The binder covers a patch of a nuclear transport factor 2-like protein from Comatulida, made up of a helix near the N-terminus and the neighbouring strands and loops. It is a nanobody, numbered sequentially along its chain rather than by an antibody scheme. All structures and outcomes described here are computational predictions, not experimental measurements.

Target sequence: MTAANPDPSQLLAQQFTGYFYEKFQSNREQLAPLFEETSTMTFEGACFKGREQIMAKLMSLPMNMQRILSTADCQALDNTFFIVFIVGQVKSDDDHPHGFAETFLLKNVNGQISIMNSFFRLILHNV

Starting nanobody: EVQLVESGGGLVQAGGSLRLSCVASGITLSMGLIAWYRQPPGNERDWVATIMFNMTQYADSVKGRFTVSRDNAKNTLYLQMNSLEPEDTATYYCWDFFRGIWGQGTLVTVSS

Co-folded model of the target and the binder:
Amino acid sequence: MTAANPDPSQLLAQQFTGYFYEKFQSNREQLAPLFEETSTMTFEGACFKGREQIMAKLMSLPMNMQRILSTADCQALDNTFFIVFIVGQVKSDDDHPHGFAETFLLKNVNGQISIMNSFFRLILHNV
Amino acid sequence: EVQLVESGGGLVQAGGSLRLSCVASGITLSMGLIAWYRQPPGNERDWVATIMFNMTQYADSVKGRFTVSRDNAKNTLYLQMNSLEPEDTATYYCWDFFRGIWGQGTLVTVSS
């Protein structure tokens, strides 16, 4: 039995989410270049459009908010767009960890990646 | 017009070291997802390592022995290979995920 090569899209998922969550924790403002003026983020149902609104929301979240990735999946829609789906746990302050799901639609522009769309939802005990 | 060119391969004895280079033209490596693969004689290409931004991943077989780094000024990706084993003998390729482009490869032969 031989080990198969990892799926290239899975490598993208792991590399991107690793970067995003590391910068979110350690130097959140460095995420700004990943967003474009046409980017949108839905965070717990609220919509933020454009780099400024998105970054303002991200910077408003607790500075000790930590995301622990459980799984990340990626599908290439074509040569330009990739969907990344993440499930993990988030912990902030003295709260118990909560599950979360996050999705990114990534756009490849000449080898550079940007976030076109994202969705973040806490997975709570009751809907 | 977009090219990836590997170099630095050669013959080395087991336990030795080599540094491979992947020079890119027509693209900027610092923002891409770039990988090293290797093809042992008579076998399929195997994933070795990947870099995107400052994040790196390695195949278990090379972890701790191989290191990927990047020189943005020279638009060059490096693969530092230490503690080489005969099983590391292969043609090494760099690969640009987003463009689907392979380099031509550089041969590494590790003698026992």

Each mutant is compared with the baseline, the best design so far, beginning with this starting sequence.

The first mutant combines Leu33Tyr, Gln57Ser and Phe98Trp, and is predicted to bind far worse. In the baseline, Leu33 in CDR1 rests on target Leu12, Gln57 in CDR2 hydrogen-bonds to target Gln14, and Phe98 in CDR3 sits among target Leu12, Phe82, Asn108, Gly111 and Ile113. Larger rings may crowd this site and serine may fall short, but the mutant has no reliable modelled arrangement to inspect.

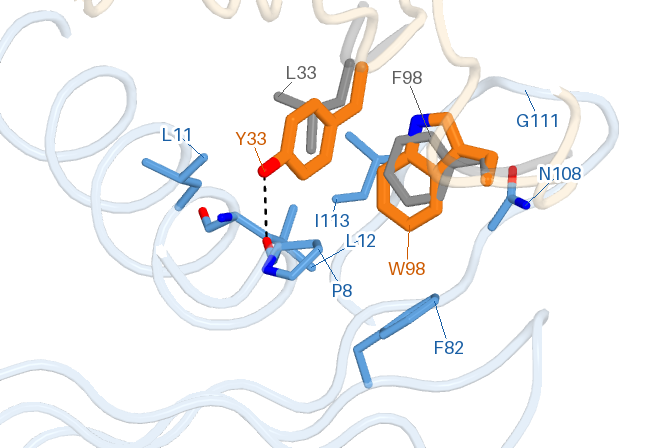
Phe98Trp and Leu33Tyr near target Leu12, Phe82 and Ile113, with old side chains gray, new ones orange and target residues blue. Here and below, any dashes link polar atoms that lie close in one sampled model; some don't hold up in repeat predictions, and the text doesn't count them.

Asn54Thr with Phe97Ile is strongly disfavored by the calculation, and its placement is uncertain. Binder Asn54 only grazes target Tyr19 and Glu22, whereas Phe97 lies against target Pro8, Ser9, Leu12 and Phe82. Losing that broad ring is a plausible cause, though the edits are not separated.

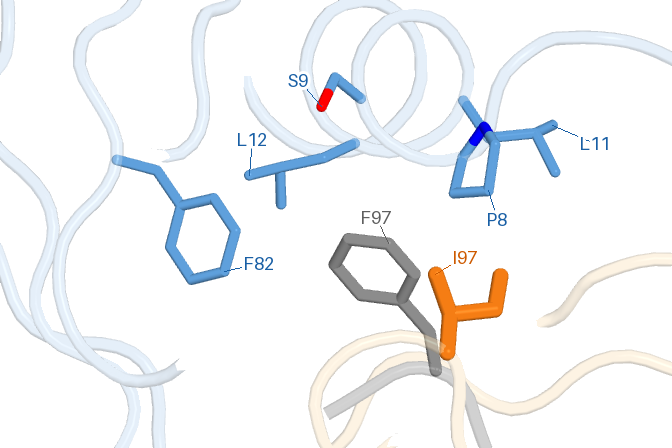
Phe97Ile beside target Pro8, Leu12 and Phe82.

The pair Thr50Asn and Phe53Ser is expected to reduce affinity greatly. These CDR2 edits alter a contact with target Gln15 and remove a ring lying on target Tyr19 and Ile113. No dependable complex emerges, perhaps because small, polar serine leaves that hydrophobic surface uncovered.

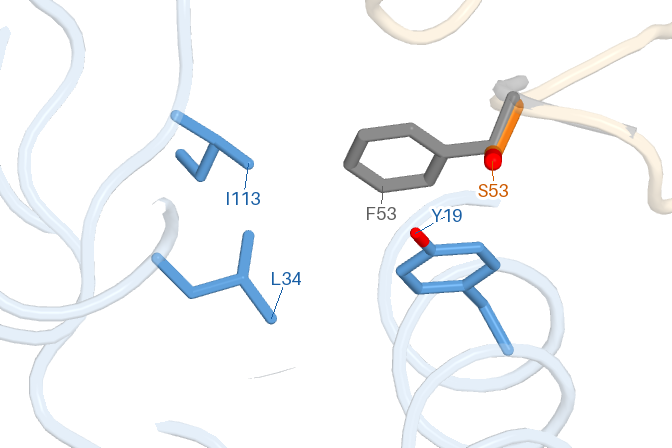
Phe53Ser, overlaid on the baseline pose, near target Tyr19, Leu34 and Ile113.

Met55Gln is predicted to be neutral. Glutamine preserves methionine's backbone hydrogen bond to target Gln15 and its packing along Gln15, Gly18 and Tyr19, while adding a hydrogen bond to target Glu22. The new bond may only repay the cost of taking an amide out of water, and the baseline stands.

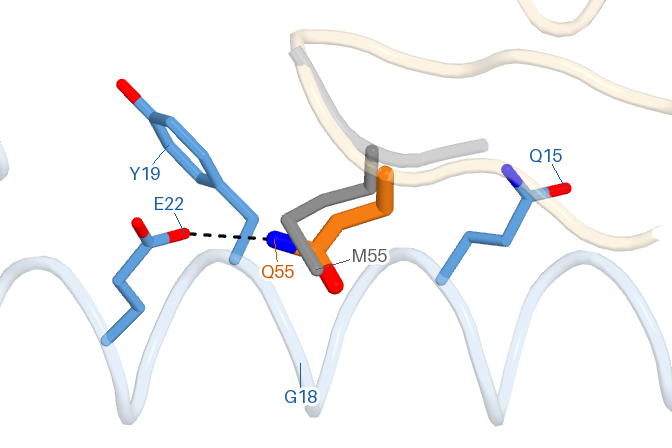
Met55Gln with target Gln15, Gly18, Tyr19 and Glu22.

With Gly32Leu and Ile51Tyr, predicted binding is sharply reduced. The original residues merely brush target Gly111 and Gln15, respectively, so lost contacts hardly explain why the mutant cannot be placed with confidence. The added bulk might disturb the binder's own loops.

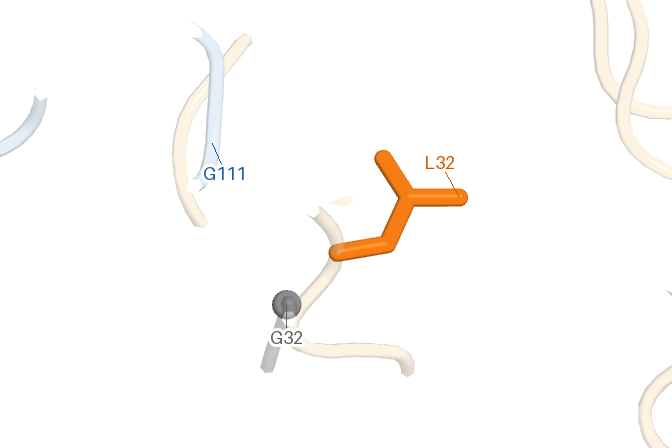
Gly32Leu, overlaid on the baseline pose, near target Gly111.

Ile51Glu together with Phe98Tyr is predicted to be highly deleterious, again without a trustworthy pose. Position 51 usually faces a nanobody's core, where a charge is costly, while tyrosine brings a hydroxyl toward target Phe82 and Ile113. Either could be responsible.

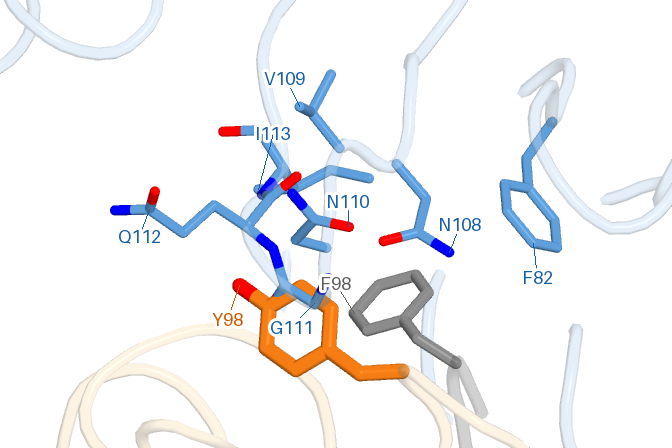
Phe98Tyr, overlaid on the baseline pose, among target Phe82, Asn108 and Ile113.

The single edit Met52Phe is predicted to bind worse. Methionine touches target Leu12, Gln15 and Ile113; phenylalanine gives up Leu12 and reaches Phe16 and Tyr19. Elsewhere, binder Arg99 gains contact with target Gly111, and framework Trp47 stops packing against target Asn5. The rigid ring may shift the binder slightly, so touching more residues need not mean fitting better.

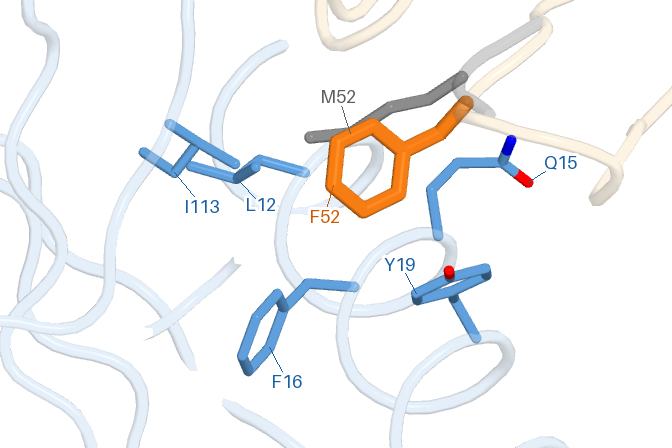
Met52Phe among target Leu12, Gln15, Phe16, Tyr19 and Ile113.

Met31Arg with Gly32Ala is favored by the calculation. Arginine retains methionine's contact with target Gln112 and adds a hydrogen bond to the backbone of Ile113, while alanine, like glycine, scarcely meets Gly111. Binder Thr50 also gains a backbone hydrogen bond to target Gln15, and Met52 reaches target Phe16. Arginine may anchor CDR1 and alanine may stiffen it, but their shares are unknown. Both enter the baseline.

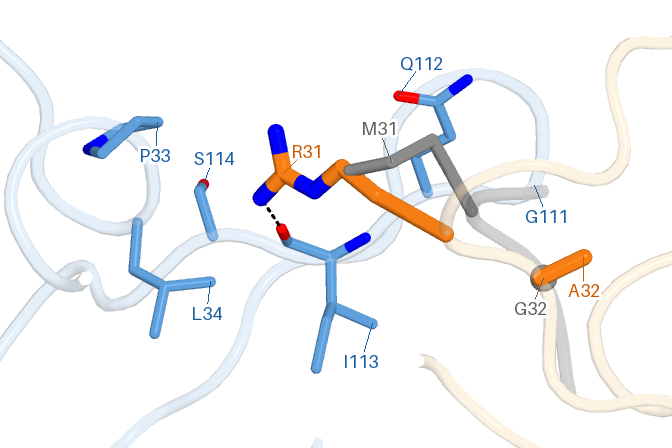
Met31Arg and Gly32Ala near target Gly111, Gln112 and Ile113.

Combining Thr50Val, Ile51Leu and Asn54Tyr is expected to reduce affinity severely. In this baseline, Thr50 is bonded to target Gln15, Ile51 is peripheral, and Asn54 hydrogen-bonds to target Glu22. Removing threonine's hydroxyl and asparagine's amide could unsettle this polar edge, although no reliable structure is available to confirm it.

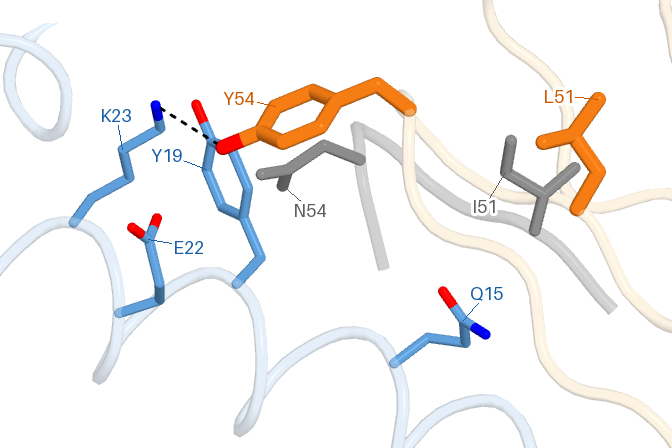
Asn54Tyr and Ile51Leu near target Gln15, Tyr19 and Glu22.

After Gln57Asn, predicted binding is essentially unchanged. The shorter amide trades packing on target Gln14 and Gln15 for a hydrogen bond to Gln15, while binder Thr50 loses its own bond to that residue. These changes appear to cancel, and Gln57 stays.

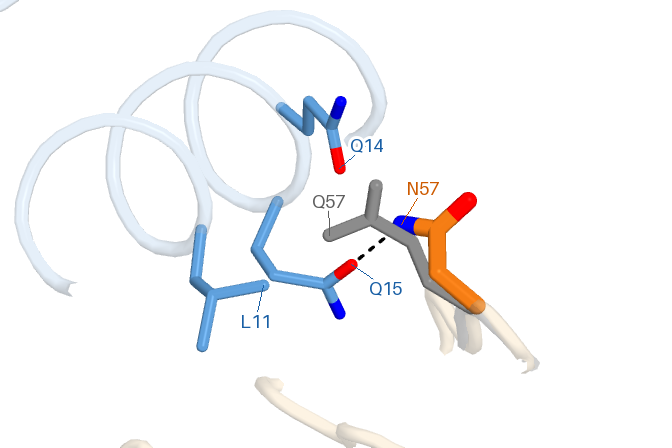
Gln57Asn beside target Leu11, Gln14 and Gln15.

The mutant carrying Arg31Lys, Ala32Ile and Met55Gln is predicted to bind much worse and has no well-defined placement. Met55Gln alone was neutral in the calculation, which points toward CDR1. Lysine may not reproduce arginine's bond to the target Ile113 backbone, and isoleucine may be too bulky at position 32.

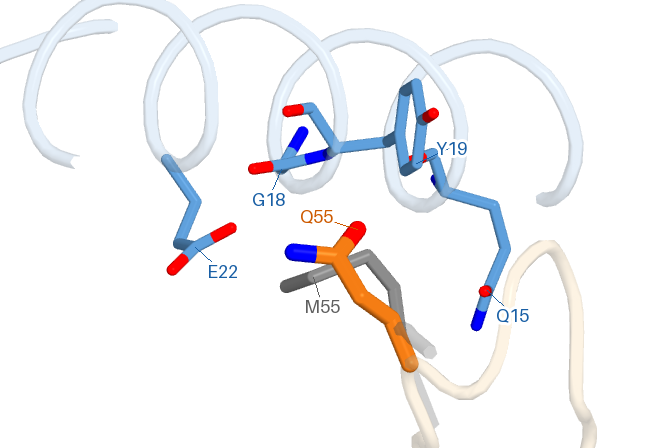
Met55Gln near target Gln15, Tyr19 and Glu22.

Arg31Ser, Leu33Gly and Thr56Pro are together heavily disfavored by the calculation. They remove the side chains meeting target Gln112 and Leu12, and constrain the CDR2 backbone at a position that hardly touches the target. Any of these could account for the absence of a convincing complex.

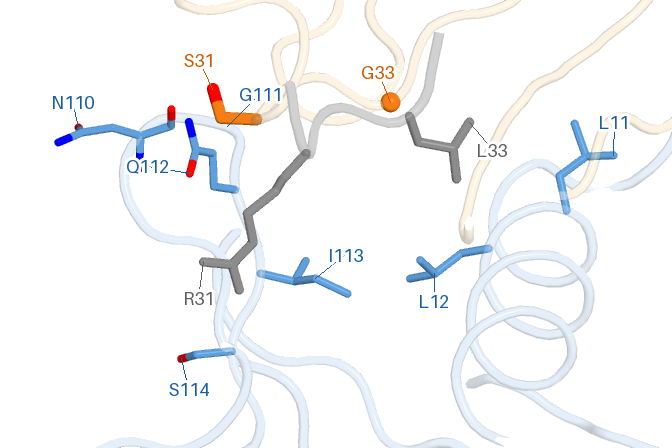
Arg31Ser and Leu33Gly, overlaid on the baseline pose, near target Leu12, Gln112 and Ile113.

Predicted binding is greatly reduced by Phe53Tyr, Met55Gln and Phe97Gln, which leave the pose unresolved. Binder Phe53 now lies on target Tyr19 and Leu34, and Phe97 on Pro8, Leu12 and Phe82. A polar amide seems poorly suited to the latter patch, though the added hydroxyl at 53 may also matter.

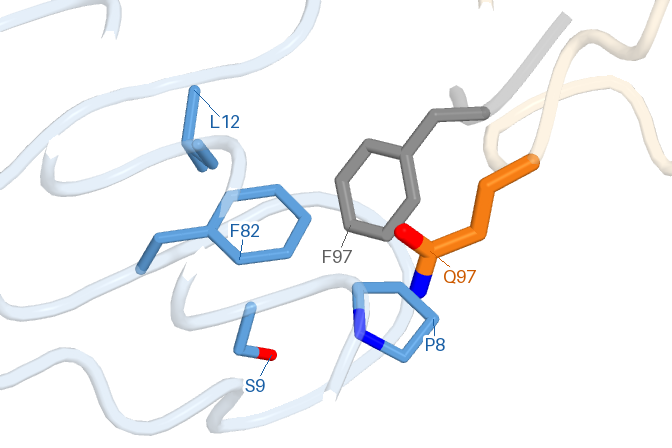
Phe97Gln, overlaid on the baseline pose, near target Pro8, Leu12 and Phe82.

Ser30Glu is predicted to be beneficial and joins the baseline. Neither side chain at this CDR1 position makes a persistent contact with the target, so the contacts do not explain the gain.

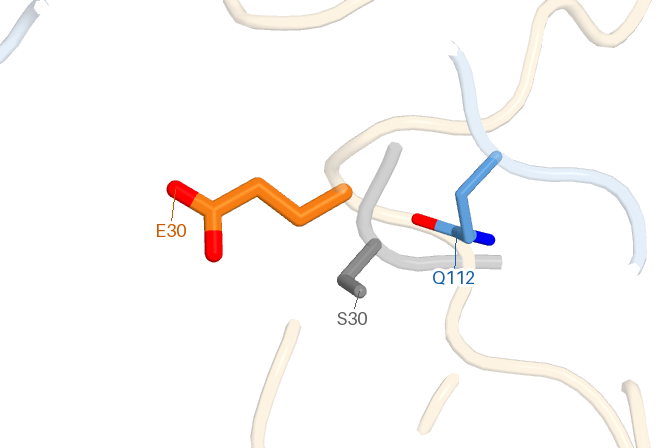
Ser30Glu with target Gln112.

Met52Leu, Phe53Leu and Met55Gln are jointly expected to enhance affinity. Leu52 keeps target Gln15 and Phe16 but releases Leu12 and Ile113; Leu53 keeps Tyr19 but releases Leu34 and Ile113. Gln55 again bonds to target Glu22. Binder Arg31 gains a backbone-to-backbone hydrogen bond with Ile113, Asn54 settles against Tyr19, and Thr28 exchanges a backbone hydrogen bond to target Gln112 for packing. The compact leucines may let both loops seat better, although neither is tested alone. All three edits are carried forward.

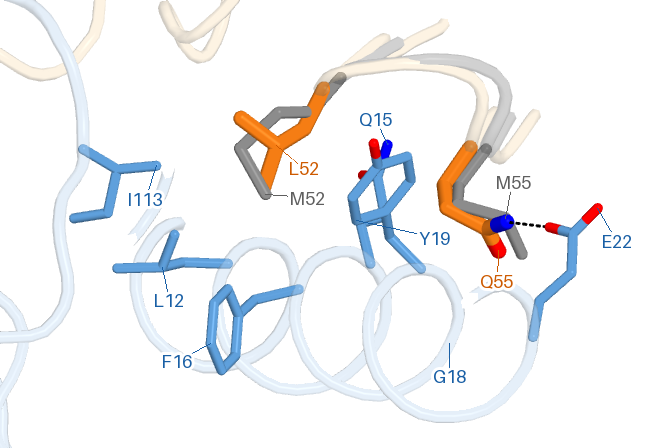
Met55Gln and Met52Leu near target Gln15, Phe16, Tyr19 and Glu22.

Gly100Asp is predicted to be neutral. This CDR3 position has no lasting target contact as either residue, so the charge probably faces solvent, and glycine is retained.

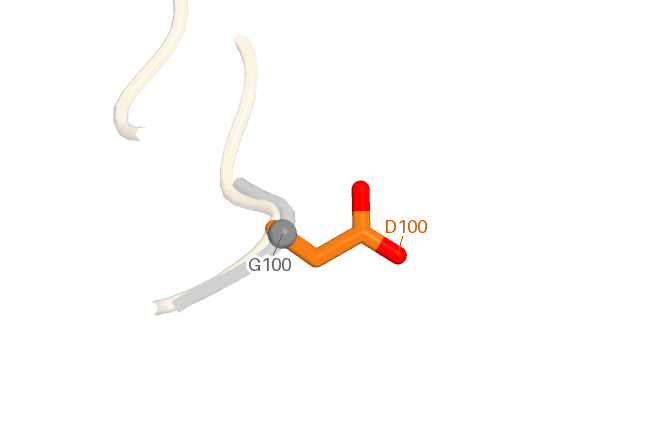
Gly100Asp, with no target residue close enough to be drawn.

The best design overall carries Ser30Glu, Met31Arg, Gly32Ala, Met52Leu, Phe53Leu and Met55Gln. It is predicted to bind far better than the starting nanobody, with a confidently modelled interface.

Final nanobody: EVQLVESGGGLVQAGGSLRLSCVASGITLERALIAWYRQPPGNERDWVATILLNQTQYADSVKGRFTVSRDNAKNTLYLQMNSLEPEDTATYYCWDFFRGIWGQGTLVTVSS

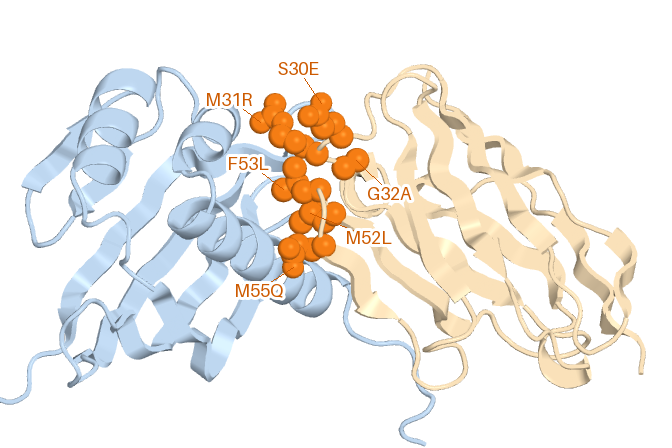
The final complex, with the target pale blue, the binder pale orange and side chains that differ from the start as orange spheres.

On this target, the predictions favor hydrophobic cover of Pro8, Leu12, Phe82 and Ile113, supplied by binder Leu33, Trp95, Phe97 and Phe98. Along the helix, they favor leucines at binder positions 52 and 53 against target Gln15, Phe16 and Tyr19, bordered by polar Thr50, Asn54, Gln55 and Gln57 bonding to target Gln14, Gln15 and Glu22. Asparagine serves about equally at 57. At the margins, the favored design has Arg31 bonding to the target backbone at Pro33 and Ile113, flanked by Glu30 and a small Ala32. Arg99 reaches the backbone of target Asn110, and framework Arg45 and Trp47 hold target Asn5, though these three are never varied.

The clearest thing to avoid is phenylalanine at binder position 52. The predictions also disfavor every mutant with a bulky residue at 32 or a replacement at 33, 50, 51, 97 or 98, but those edits always come in combination, so each warning is provisional.